User: The target is a bacterial tartronate semialdehyde reductase.

Target sequence: MGGDKAIFDKYYDLMKAMAGSVVHTGEIGAGNVTKLANQVIVALNIAAMSEALTLATKAGVNPDLVYQAIRGGLAGSTVLDAKAPMVMDRNFKPGFRIDLHIKDLANALDTSHGVGAQLPLTAAVMEMMQALRADGLGTADHSALACYYEKLAKVEVTR

Starting minibinder: SDERLDIIFVLFLRALRKVRDNEESRRRIRRALSDFFNRYDDDDEEEAERLFNELKDFLLDYIAQ

Backbone model:
């Protein structure tokens, strides 16, 4: 066990040197891009959930019934299951803070400008998160994005 | 930093290749990467290094099998 760990440590040093060489070219690497893609999809899924549940609530339908009806189909996601209950229970203890998500989306937009990709929905969601930060919600869980929609529609998504 | 994310991704791909016939291990490895991405903040250097080393050691254990 100890000798195997020492061999693994040497292997790791070689792997680190190889990865460092790739980053030395000044190009954004695959790992960084993968994280940004993850943060884009998570943010957009939260925005879609927030908009849909706000719509349901404004229409007079219990959002928890809507959530349970749609969570097993194409509208379902790990984000929906993790965050819809938080919103409906008014639990915005982070998770992952809005401040941190703004930073990641800014990096995604910077990367998109550099490579010539267009992220219009990401830009919109980042502006929504910026509005929430201006309202003092920067340290709340990113599911507090629902509060953006709730303020405009003048409802709370509750169960 | 940027370097830690690229190192992690290389290790992640090699770990997945090592266990390509073990779906439970592949799910654990994917979940570990997702959890890392959703916690990692390079402005918090001490925590970022802790999370990096935790995931690095986890992935190296699979690679070494």
């Amino acid at each position: 066990m100890g000798g195997d760990k020492a061999i693994f440590d040497k292997y790791y040093d070689l792997m680190k040197a190889m990865a460092g060489s790739v980053v030395h070219t000044g190009e954004i690497g695959a790992g960084n891009v993968t994280k940004l893609a993850n943060q884009v999809i998570v943010a957009l899924n939260i925005a879609a959930m927030s908009e849909a549940l706000t719509l349901a609530t404004k229409a007079g339908v219990n959002p928890d019934l809507v959530y349970q009806a749609i969570r097993g189909g194409l509208a379902g996601s790990t984000v929906l299951d993790a965050k819809a209950p938080m919103v409906m229970d008014r639990n915005f203890k982070p998770g992952f803070r809005i401040d941190l998500h703004i930073k990641d989306l800014a990096n995604a937009l910077d990367t998109s400008h550099g490579v010539g990709a267009q992220l219009p929905l990401t830009a919109a969601v980042m502006e929504m998160m910026q509005a929430l930060r201006a309202d003092g919600l920067g340290t709340a869980d990113h599911s507090a994005l629902a509060c953006y929609y709730e303020k405009l529609a003048k409802v709370e998504v509750t169960r | 930093s940027d370097e830690r994310l690229d190192i992690i991704f290389v290790l992640f791909l090699r770990a997945l290749r090592k266990v390509r016939d073990n779906e439970e291990s592949r799910r654990r490895i994917r979940r570990a990467l997702s959890d890392f991405f959703n916690r990692y903040d390079d402005d918090d250097e001490e925590e970022a290094e802790r999370l990096f080393n935790e995931l690095k050691d986890f992935l190296l254990d699979y690679i070494a099998q």

Reply: All structures and binding outcomes here are computed predictions, and none is an experimental measurement.

User: What does Asp2→Ser do? The binder's Asp2, just before helix 1, hydrogen-bonds through its backbone to the target's Asn32.

Reply: Predicted affinity falls, so the starting sequence remains the working design. Ser2 only grazes the target's Gly29 and Asn32. The binder's Asp6 also loses its hydrogen bonds to Asn32, and its Asp42 loses a salt bridge to the target's Lys103. Asp2 may help seat the start of helix 1 so that Asp6 can bond.

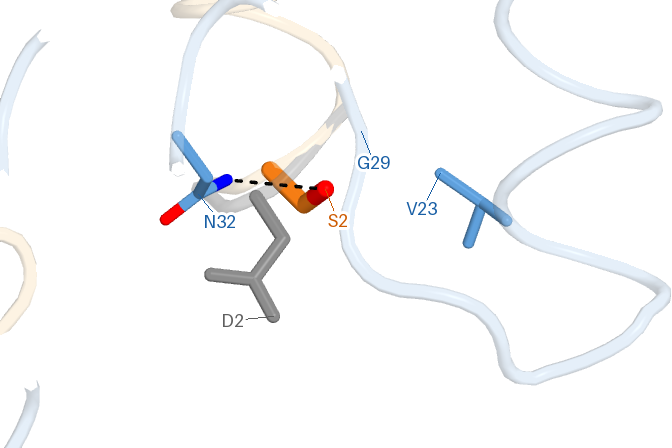
Asp2→Ser near target Val23, Gly29 and Asn32, with the old side chain gray, the new one orange and target residues blue. Only one of the repeated predictions is pictured each time, with dashes for its possible hydrogen bonds; the description keeps to bonds found in a majority of the models.

User: And Leu60→Glu? Leu60, in helix 3, just brushes the target's Phe8.

Reply: The variant ranks about the same and is not kept. The pose shifts, leaving Glu60 in faint contact with the target's Tyr11. So peripheral a position can apparently tolerate a charge.

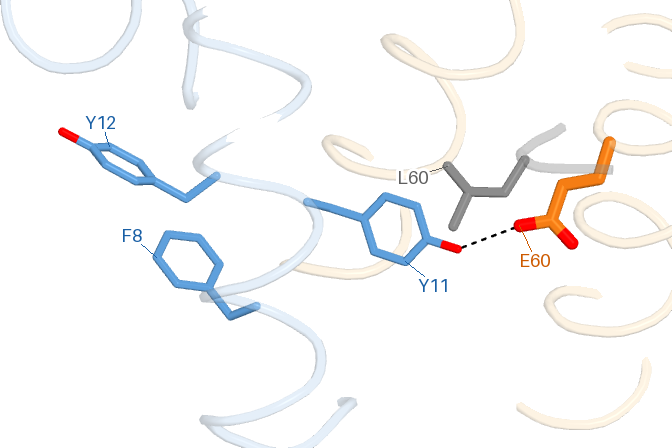
Leu60→Glu with target Phe8, Tyr11 and Tyr12.

User: What about Leu5→Arg? Leu5, in helix 1, rests against the target's Asn32 and Lys35.

Reply: This is computed to be highly unfavorable, and no reliable binding pose emerges. Leucine can lie along the hydrocarbon part of a lysine side chain. Arginine probably spoils that fit while bringing a positive charge near Lys35.

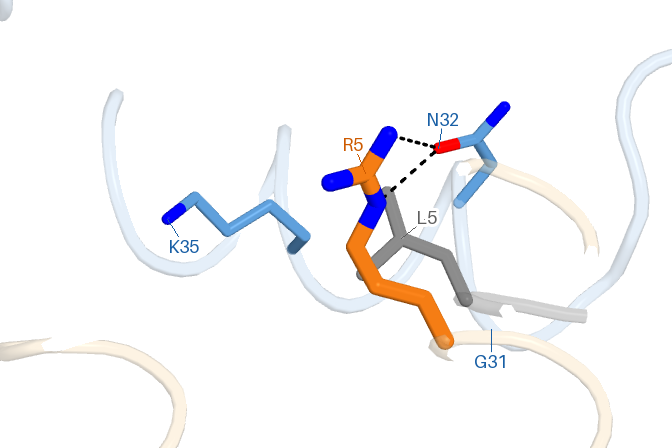
Leu5→Arg beside target Gly31, Asn32 and Lys35.

User: How does Asp2→His + Tyr40→His + Asp42→Asn fare? Asp2 bonds to the target's Asn32. In the loop after helix 2, Tyr40 lies against the target's Lys35 and bonds to it through the backbone, while Asp42 pairs with Lys103.

Reply: It ranks worse. His2 leans on Asn32 and His40 hydrogen-bonds to Lys35, but neutral Asn42 cannot form a salt bridge. The binder's Asp41 loses its own bridge to Lys103, and Asp6 loses its bond to the Asn32 side chain. These polar losses may explain the drop, though no edit is isolated.

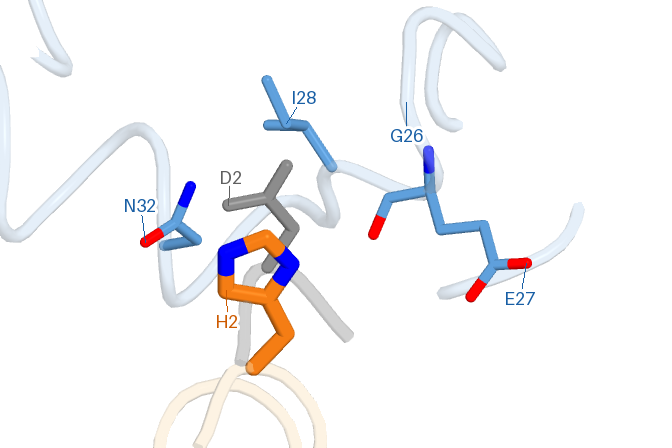
Asp2→His with target Gly26, Glu27, Ile28 and Asn32.

User: What happens with Leu60→Tyr, at the position that grazes the target's Phe8?

Reply: Predicted affinity is essentially unchanged, and the working design stays. Tyr60 finds no lasting contact with the target. With acidic and aromatic replacements both making little difference, this position seems to contribute little.

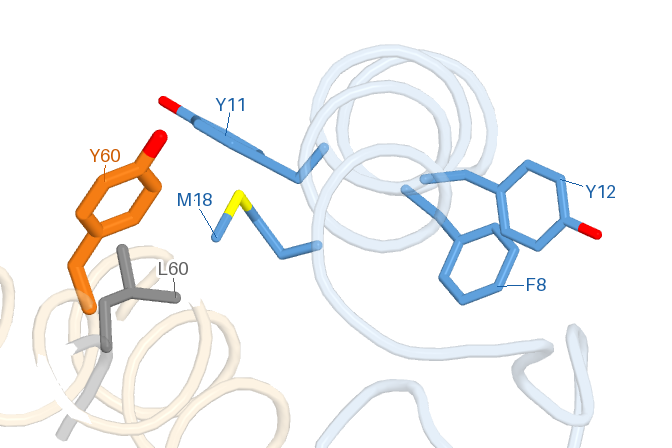
Leu60→Tyr near target Phe8, Tyr11, Tyr12 and Met18.

User: And Leu5→Gln, replacing the leucine against the target's Asn32 and Lys35?

Reply: Predicted affinity falls sharply, and the binder cannot be placed with confidence. Glutamine is uncharged, so repulsion alone cannot account for both Leu5 results. The site more likely needs leucine's nonpolar, branched shape.

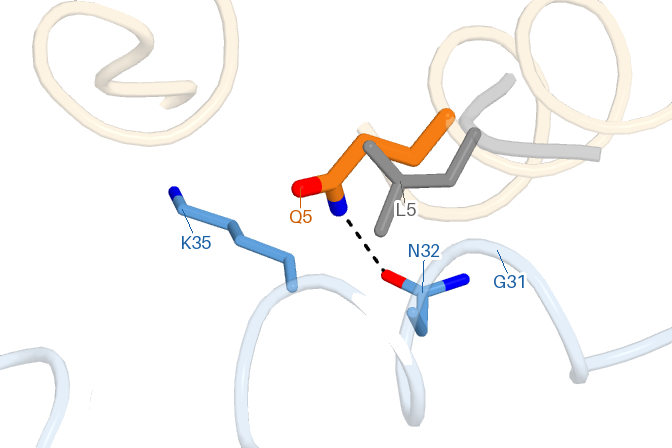
Leu5→Gln beside target Gly31, Asn32 and Lys35.

User: What about Phe9→Met + Asp41→Leu + Ala64→Phe? Phe9, in helix 1, covers the target's Ala30, Gly31 and Thr34. Asp41 touches the target's Leu100 and pairs with Lys103, while Ala64 makes no regular contact.

Reply: The combination is computed to be unfavorable. Met9 covers the same patch, Leu41 keeps the Leu100 contact without the salt bridge, and Phe64 skims the target's Tyr11. A flexible chain may suit the patch less well than a flat ring, but the lost charge pair could also matter.

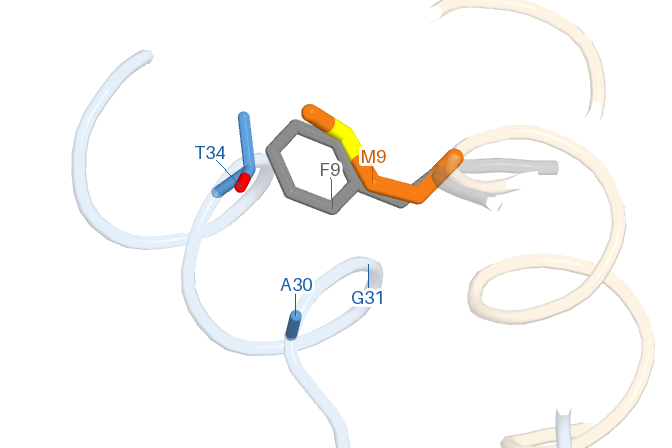
Phe9→Met over target Ala30, Gly31 and Thr34.

User: How about Asp2→Ala + Leu11→Ile + Arg14→Lys + Asp43→Phe? Asp2 bonds to the target's Asn32, Arg14 hydrogen-bonds to its Tyr11, and Asp43 pairs with its Lys103. The binder's Leu11 has no consistent partner.

Reply: The variant ranks far worse and yields no trustworthy pose. Altering polar contacts in separate parts of the interface at once may be too much, but the blame cannot be assigned to one edit.

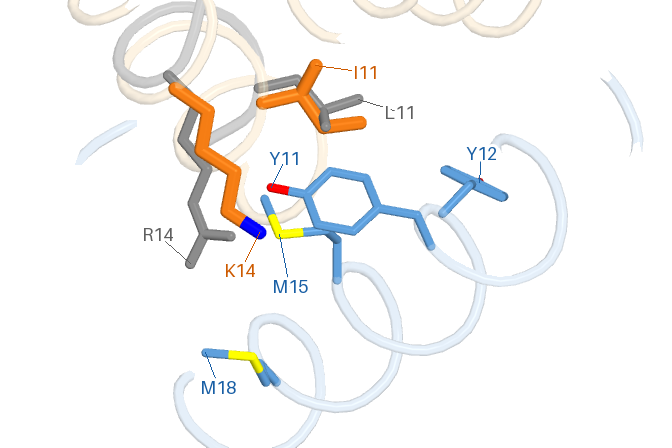
Arg14→Lys and Leu11→Ile overlaid on the working design's pose, with target Tyr11, Tyr12, Met15 and Met18.

User: What does Ile7→Val do? Ile7, in helix 1, sits against the target's Lys16.

Reply: The ranking hardly moves, and Ile7 stays. Val7 settles against the target's Met15 instead, so one modest nonpolar contact seems to substitute for another.

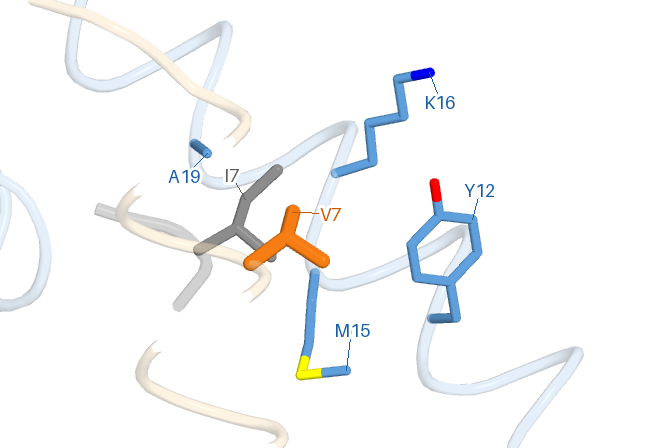
Ile7→Val near target Tyr12, Met15, Lys16 and Ala19.

User: And Asp2→Tyr, at the residue whose backbone bonds to the target's Asn32?

Reply: Predicted affinity drops. Tyr2 lies against Asn32, but the backbone bond disappears, along with the binder's Asp6 bond to that side chain and its Asp42 bridge to the target's Lys103. Small and large replacements both disturb these bonds, which suggests that aspartate itself supports the local geometry.

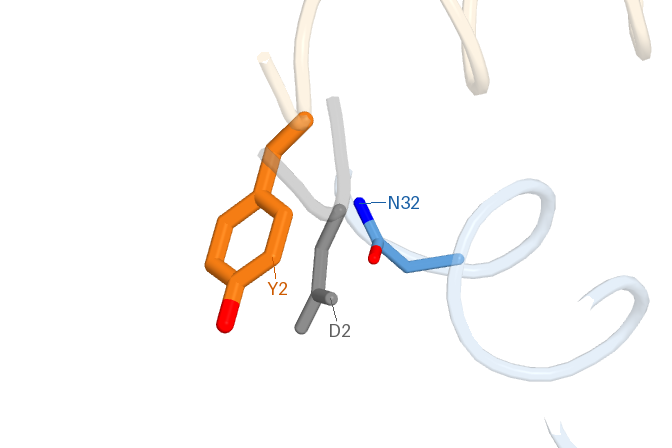
Asp2→Tyr next to target Asn32.

User: What comes of Phe9→Tyr + Phe37→Leu + Glu49→Arg? Phe9 covers the target's Ala30, Gly31 and Thr34, and Phe37, in helix 2, contacts its Thr34, Lys35 and Asn38. Glu49, in helix 3, has no steady partner.

Reply: Predicted affinity rises, and this becomes the working design. Tyr9 covers the same patch, and Arg49 stays clear of the target. Leu37 gives up Thr34, keeps Lys35 and Asn38, and adds a backbone hydrogen bond to Lys35. The smaller side chain may let helix 2 sit closer, although the edits share the credit.

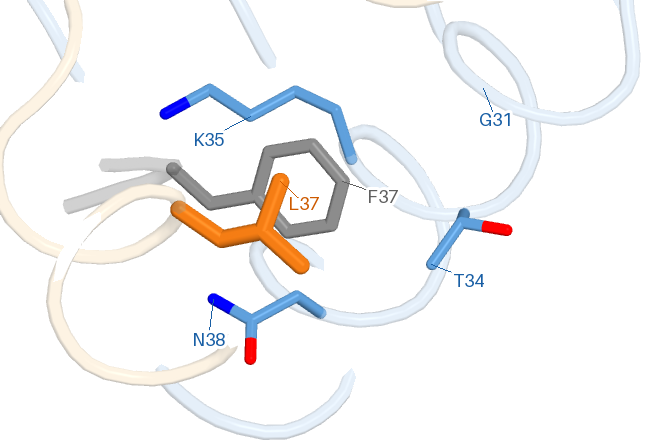
Phe37→Leu with target Gly31, Thr34, Lys35 and Asn38.

User: What about Glu3→Pro + Glu24→Ala + Asn38→Gln + Tyr40→Pro? Glu3 touches the target's Gly20, and Glu24 has no regular contact. The binder's Asn38 hydrogen-bonds to the target's Asn38, and Tyr40's backbone bonds to the target's Lys35.

Reply: This set ranks worse. Pro3 and Ala24 make no stable contacts, while Gln38 and Pro40 lose their predecessors' bonds and only skirt the target around Phe96. The binder's Leu37 also loses its bond to Lys35. A longer amide and a rigid proline may misalign the end of helix 2.

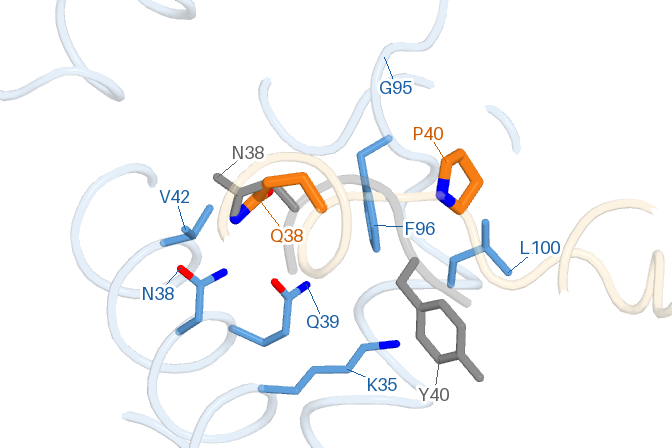
Asn38→Gln and Tyr40→Pro with target Lys35, Asn38, Gln39, Val42, Gly95, Phe96 and Leu100.

User: And Leu33→Tyr? Leu33 is in helix 2 and makes no lasting contact with the target.

Reply: The edit is computed to be favorable and joins the working design. Tyr33 reaches the target's Thr34. The binder's Ser1 gains a hydrogen bond to Asn32, and its Leu11 and Leu60 settle on the target's Tyr11, while contacts with Lys16 and Tyr12 lapse. The longer aromatic side chain probably fills space beside Thr34 that leucine leaves open.

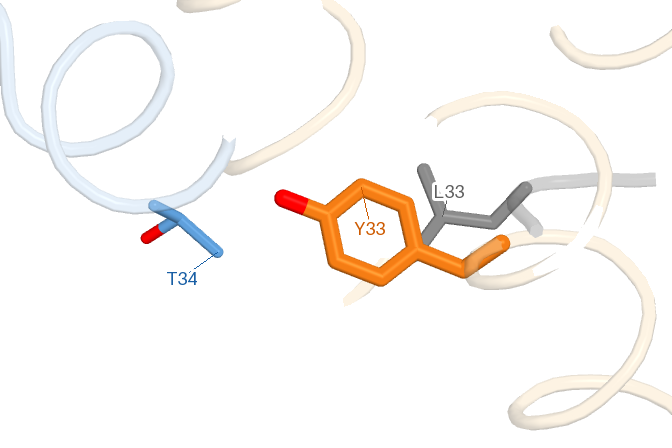
Leu33→Tyr beside target Thr34.

User: How does Leu5→Ser + Asp6→Tyr + Leu60→Phe do? Leu5 rests on the target's Asn32 and Lys35, and Leu60 now meets its Tyr11. Asp6 touches the target's Gly29 and hydrogen-bonds to the Gly31 and Asn32 backbone and the Asn32 side chain.

Reply: Predicted affinity falls steeply, with no dependable pose. Gly31 and Asn32 lie near the start of a target helix, where exposed backbone NH groups suit a carboxylate, and tyrosine is a poor substitute. Still, the earlier variants suggest that losing Leu5 could be enough by itself.

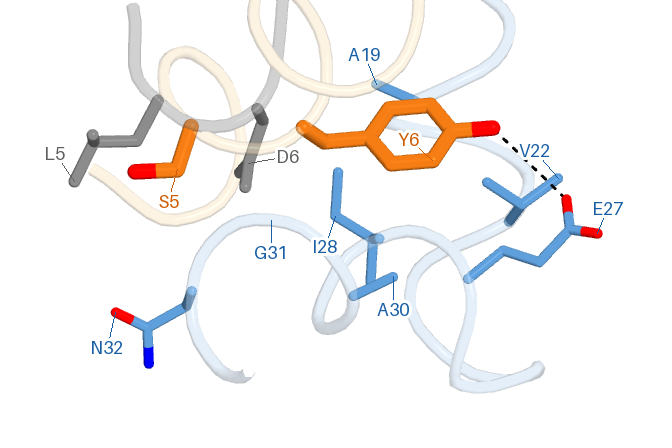
Asp6→Tyr and Leu5→Ser with target Ala19, Val22, Glu27, Ile28, Ala30, Gly31 and Asn32.

User: What about Glu3→Pro + Tyr9→Trp + Tyr40→Ala + Leu51→Val? Glu3 now grazes the target's Phe8, Tyr9 covers its Ala30 and Gly31, and Tyr40's backbone bonds to its Lys35. Leu51 has no consistent contact.

Reply: The variant ranks better and becomes the working design. In a shifted pose, Trp9 spans Ala30, Gly31 and Thr34, and Ala40 meets the target's Phe96. Pro3 and Val51 stay off the interface. The binder's Asp43 gains a salt bridge to Arg97, but its Asp41 leaves Leu100 and Lys103, its Ser1 loses the Asn32 bond, and its Asp42 nears the target's like-charged Asp104. A broader ring over small residues and a reseated loop plausibly outweigh those costs, though neither is tested alone.

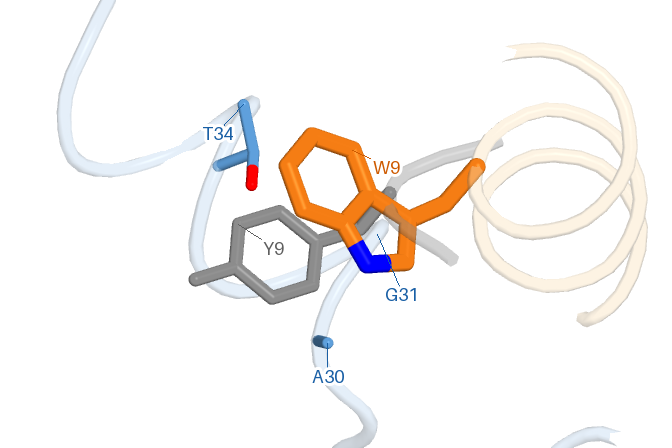
Tyr9→Trp over target Ala30, Gly31 and Thr34.

User: And Trp9→Phe + Val10→Ile + Tyr33→Leu + Ala40→Tyr? Trp9 covers the target's Ala30, Gly31 and Thr34, while Val10 touches its Met15, Tyr33 its Thr34 and Ala40 its Phe96.

Reply: The set is computed to be strongly unfavorable. The pose moves, and although Phe9 and Ile10 keep the same partners, Leu33 falls short of Thr34. Tyr40 returns to Lys35, and the binder's Asp43 loses its bridge to Arg97. Giving up Tyr33 likely contributes, since it helps on its own, and the smaller ring at position 9 may add to the loss.

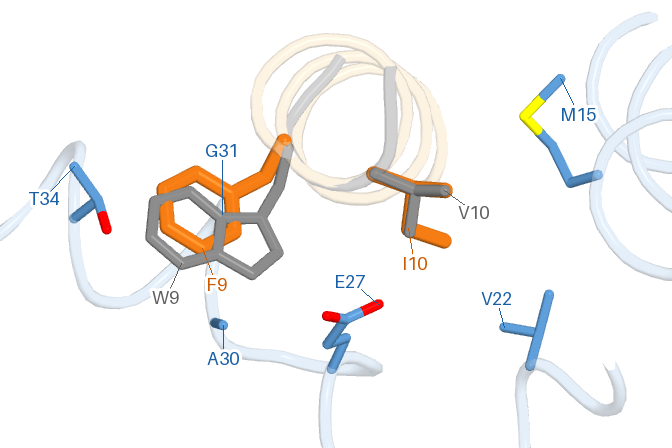
Trp9→Phe and Val10→Ile with target Met15, Val22, Glu27, Ala30, Gly31 and Thr34, the old binder overlaid on the new pose.

User: What does Ser1→Pro + Val10→Phe + Arg14→Tyr + Leu37→Phe do? Ser1 brushes the target's Asn32, Val10 sits on its Met15 and Arg14 on its Tyr11. Leu37 contacts the target's Lys35 and Asn38, with a backbone bond to Lys35.

Reply: It ranks worse. Pro1 and Tyr14 keep the same neighbors, but Phe10 leaves Met15, and Phe37 gains Thr34 while losing the backbone bond. New polar contacts with the target's Gln39, Arg97 and Lys103 do not compensate. Positions 10 and 37 may be too confined for rings.

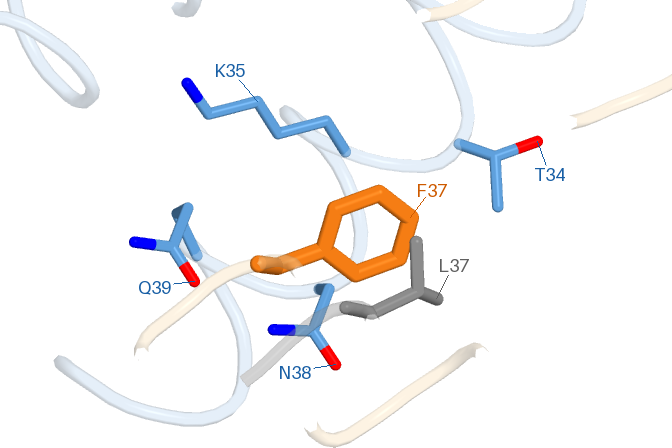
Leu37→Phe with target Thr34, Lys35, Asn38 and Gln39.

User: And Ser1→His + Leu5→Thr + Leu37→Glu? Ser1 skims the target's Asn32, Leu5 rests on its Asn32 and Lys35, and Leu37 on its Lys35 and Asn38.

Reply: Predicted affinity falls a long way, and no convincing pose remains. Both leucines flanking Lys35 become polar, which probably strips away its nonpolar packing. Any attraction between Glu37 and that lysine is not enough to rescue the variant.

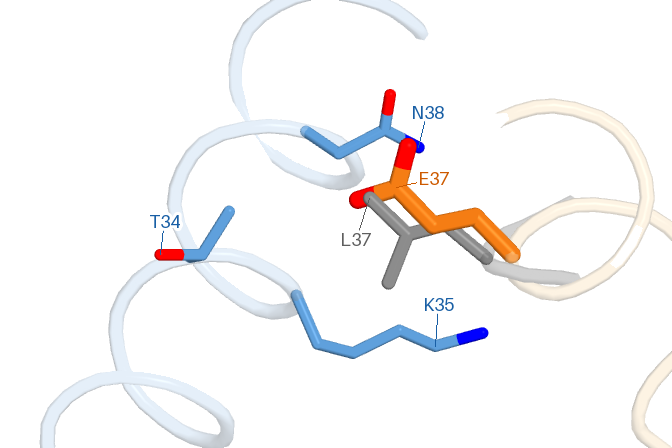
Leu37→Glu overlaid on the working design's pose, with target Thr34, Lys35 and Asn38.

User: Which design is best overall?

Reply: The working design, which carries Glu3→Pro + Phe9→Trp + Leu33→Tyr + Phe37→Leu + Tyr40→Ala + Glu49→Arg + Leu51→Val. It ranks far better than the start, and its interface is predicted with confidence.

Final sequence: SDPRLDIIWVLFLRALRKVRDNEESRRRIRRAYSDFLNRADDDDEEEARRVFNELKDFLLDYIAQ

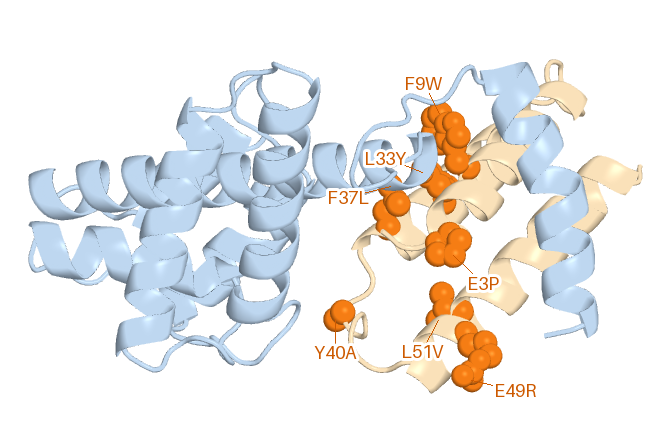
The final complex, with the target pale blue, the binder pale orange and side chains that differ from the start as orange spheres.

User: What does this target want from a binder?

Reply: The predictions favor a binder centered on the target's stretch from Gly29 to Asn38. Leu5 is the clearest requirement, with Asp2 and Asp6 bonding around Asn32. The best design sets a broad aromatic, Trp9, over Ala30, Gly31 and Thr34, brings Tyr33 to Thr34, and places Leu37 against Lys35 and Asn38. Of the retained edits, only Tyr33 is shown to help alone.

To one side, the binder's nonpolar Ile7 and Val10 meet the target's Met15, and its Leu11 and Arg14 meet Tyr11. To the other, its Asn38 bonds to the target's Asn38, its small Ala40 touches Phe96, and its acidic Asp43 pairs with Arg97. Position 60 tolerates varied side chains.

The predictions argue against polar residues at position 5 and against replacing Asp2. With less certainty, because the edits come in groups, they also disfavor losing Asp6, charge at position 37, rings at 10 and 37, and proline at 40.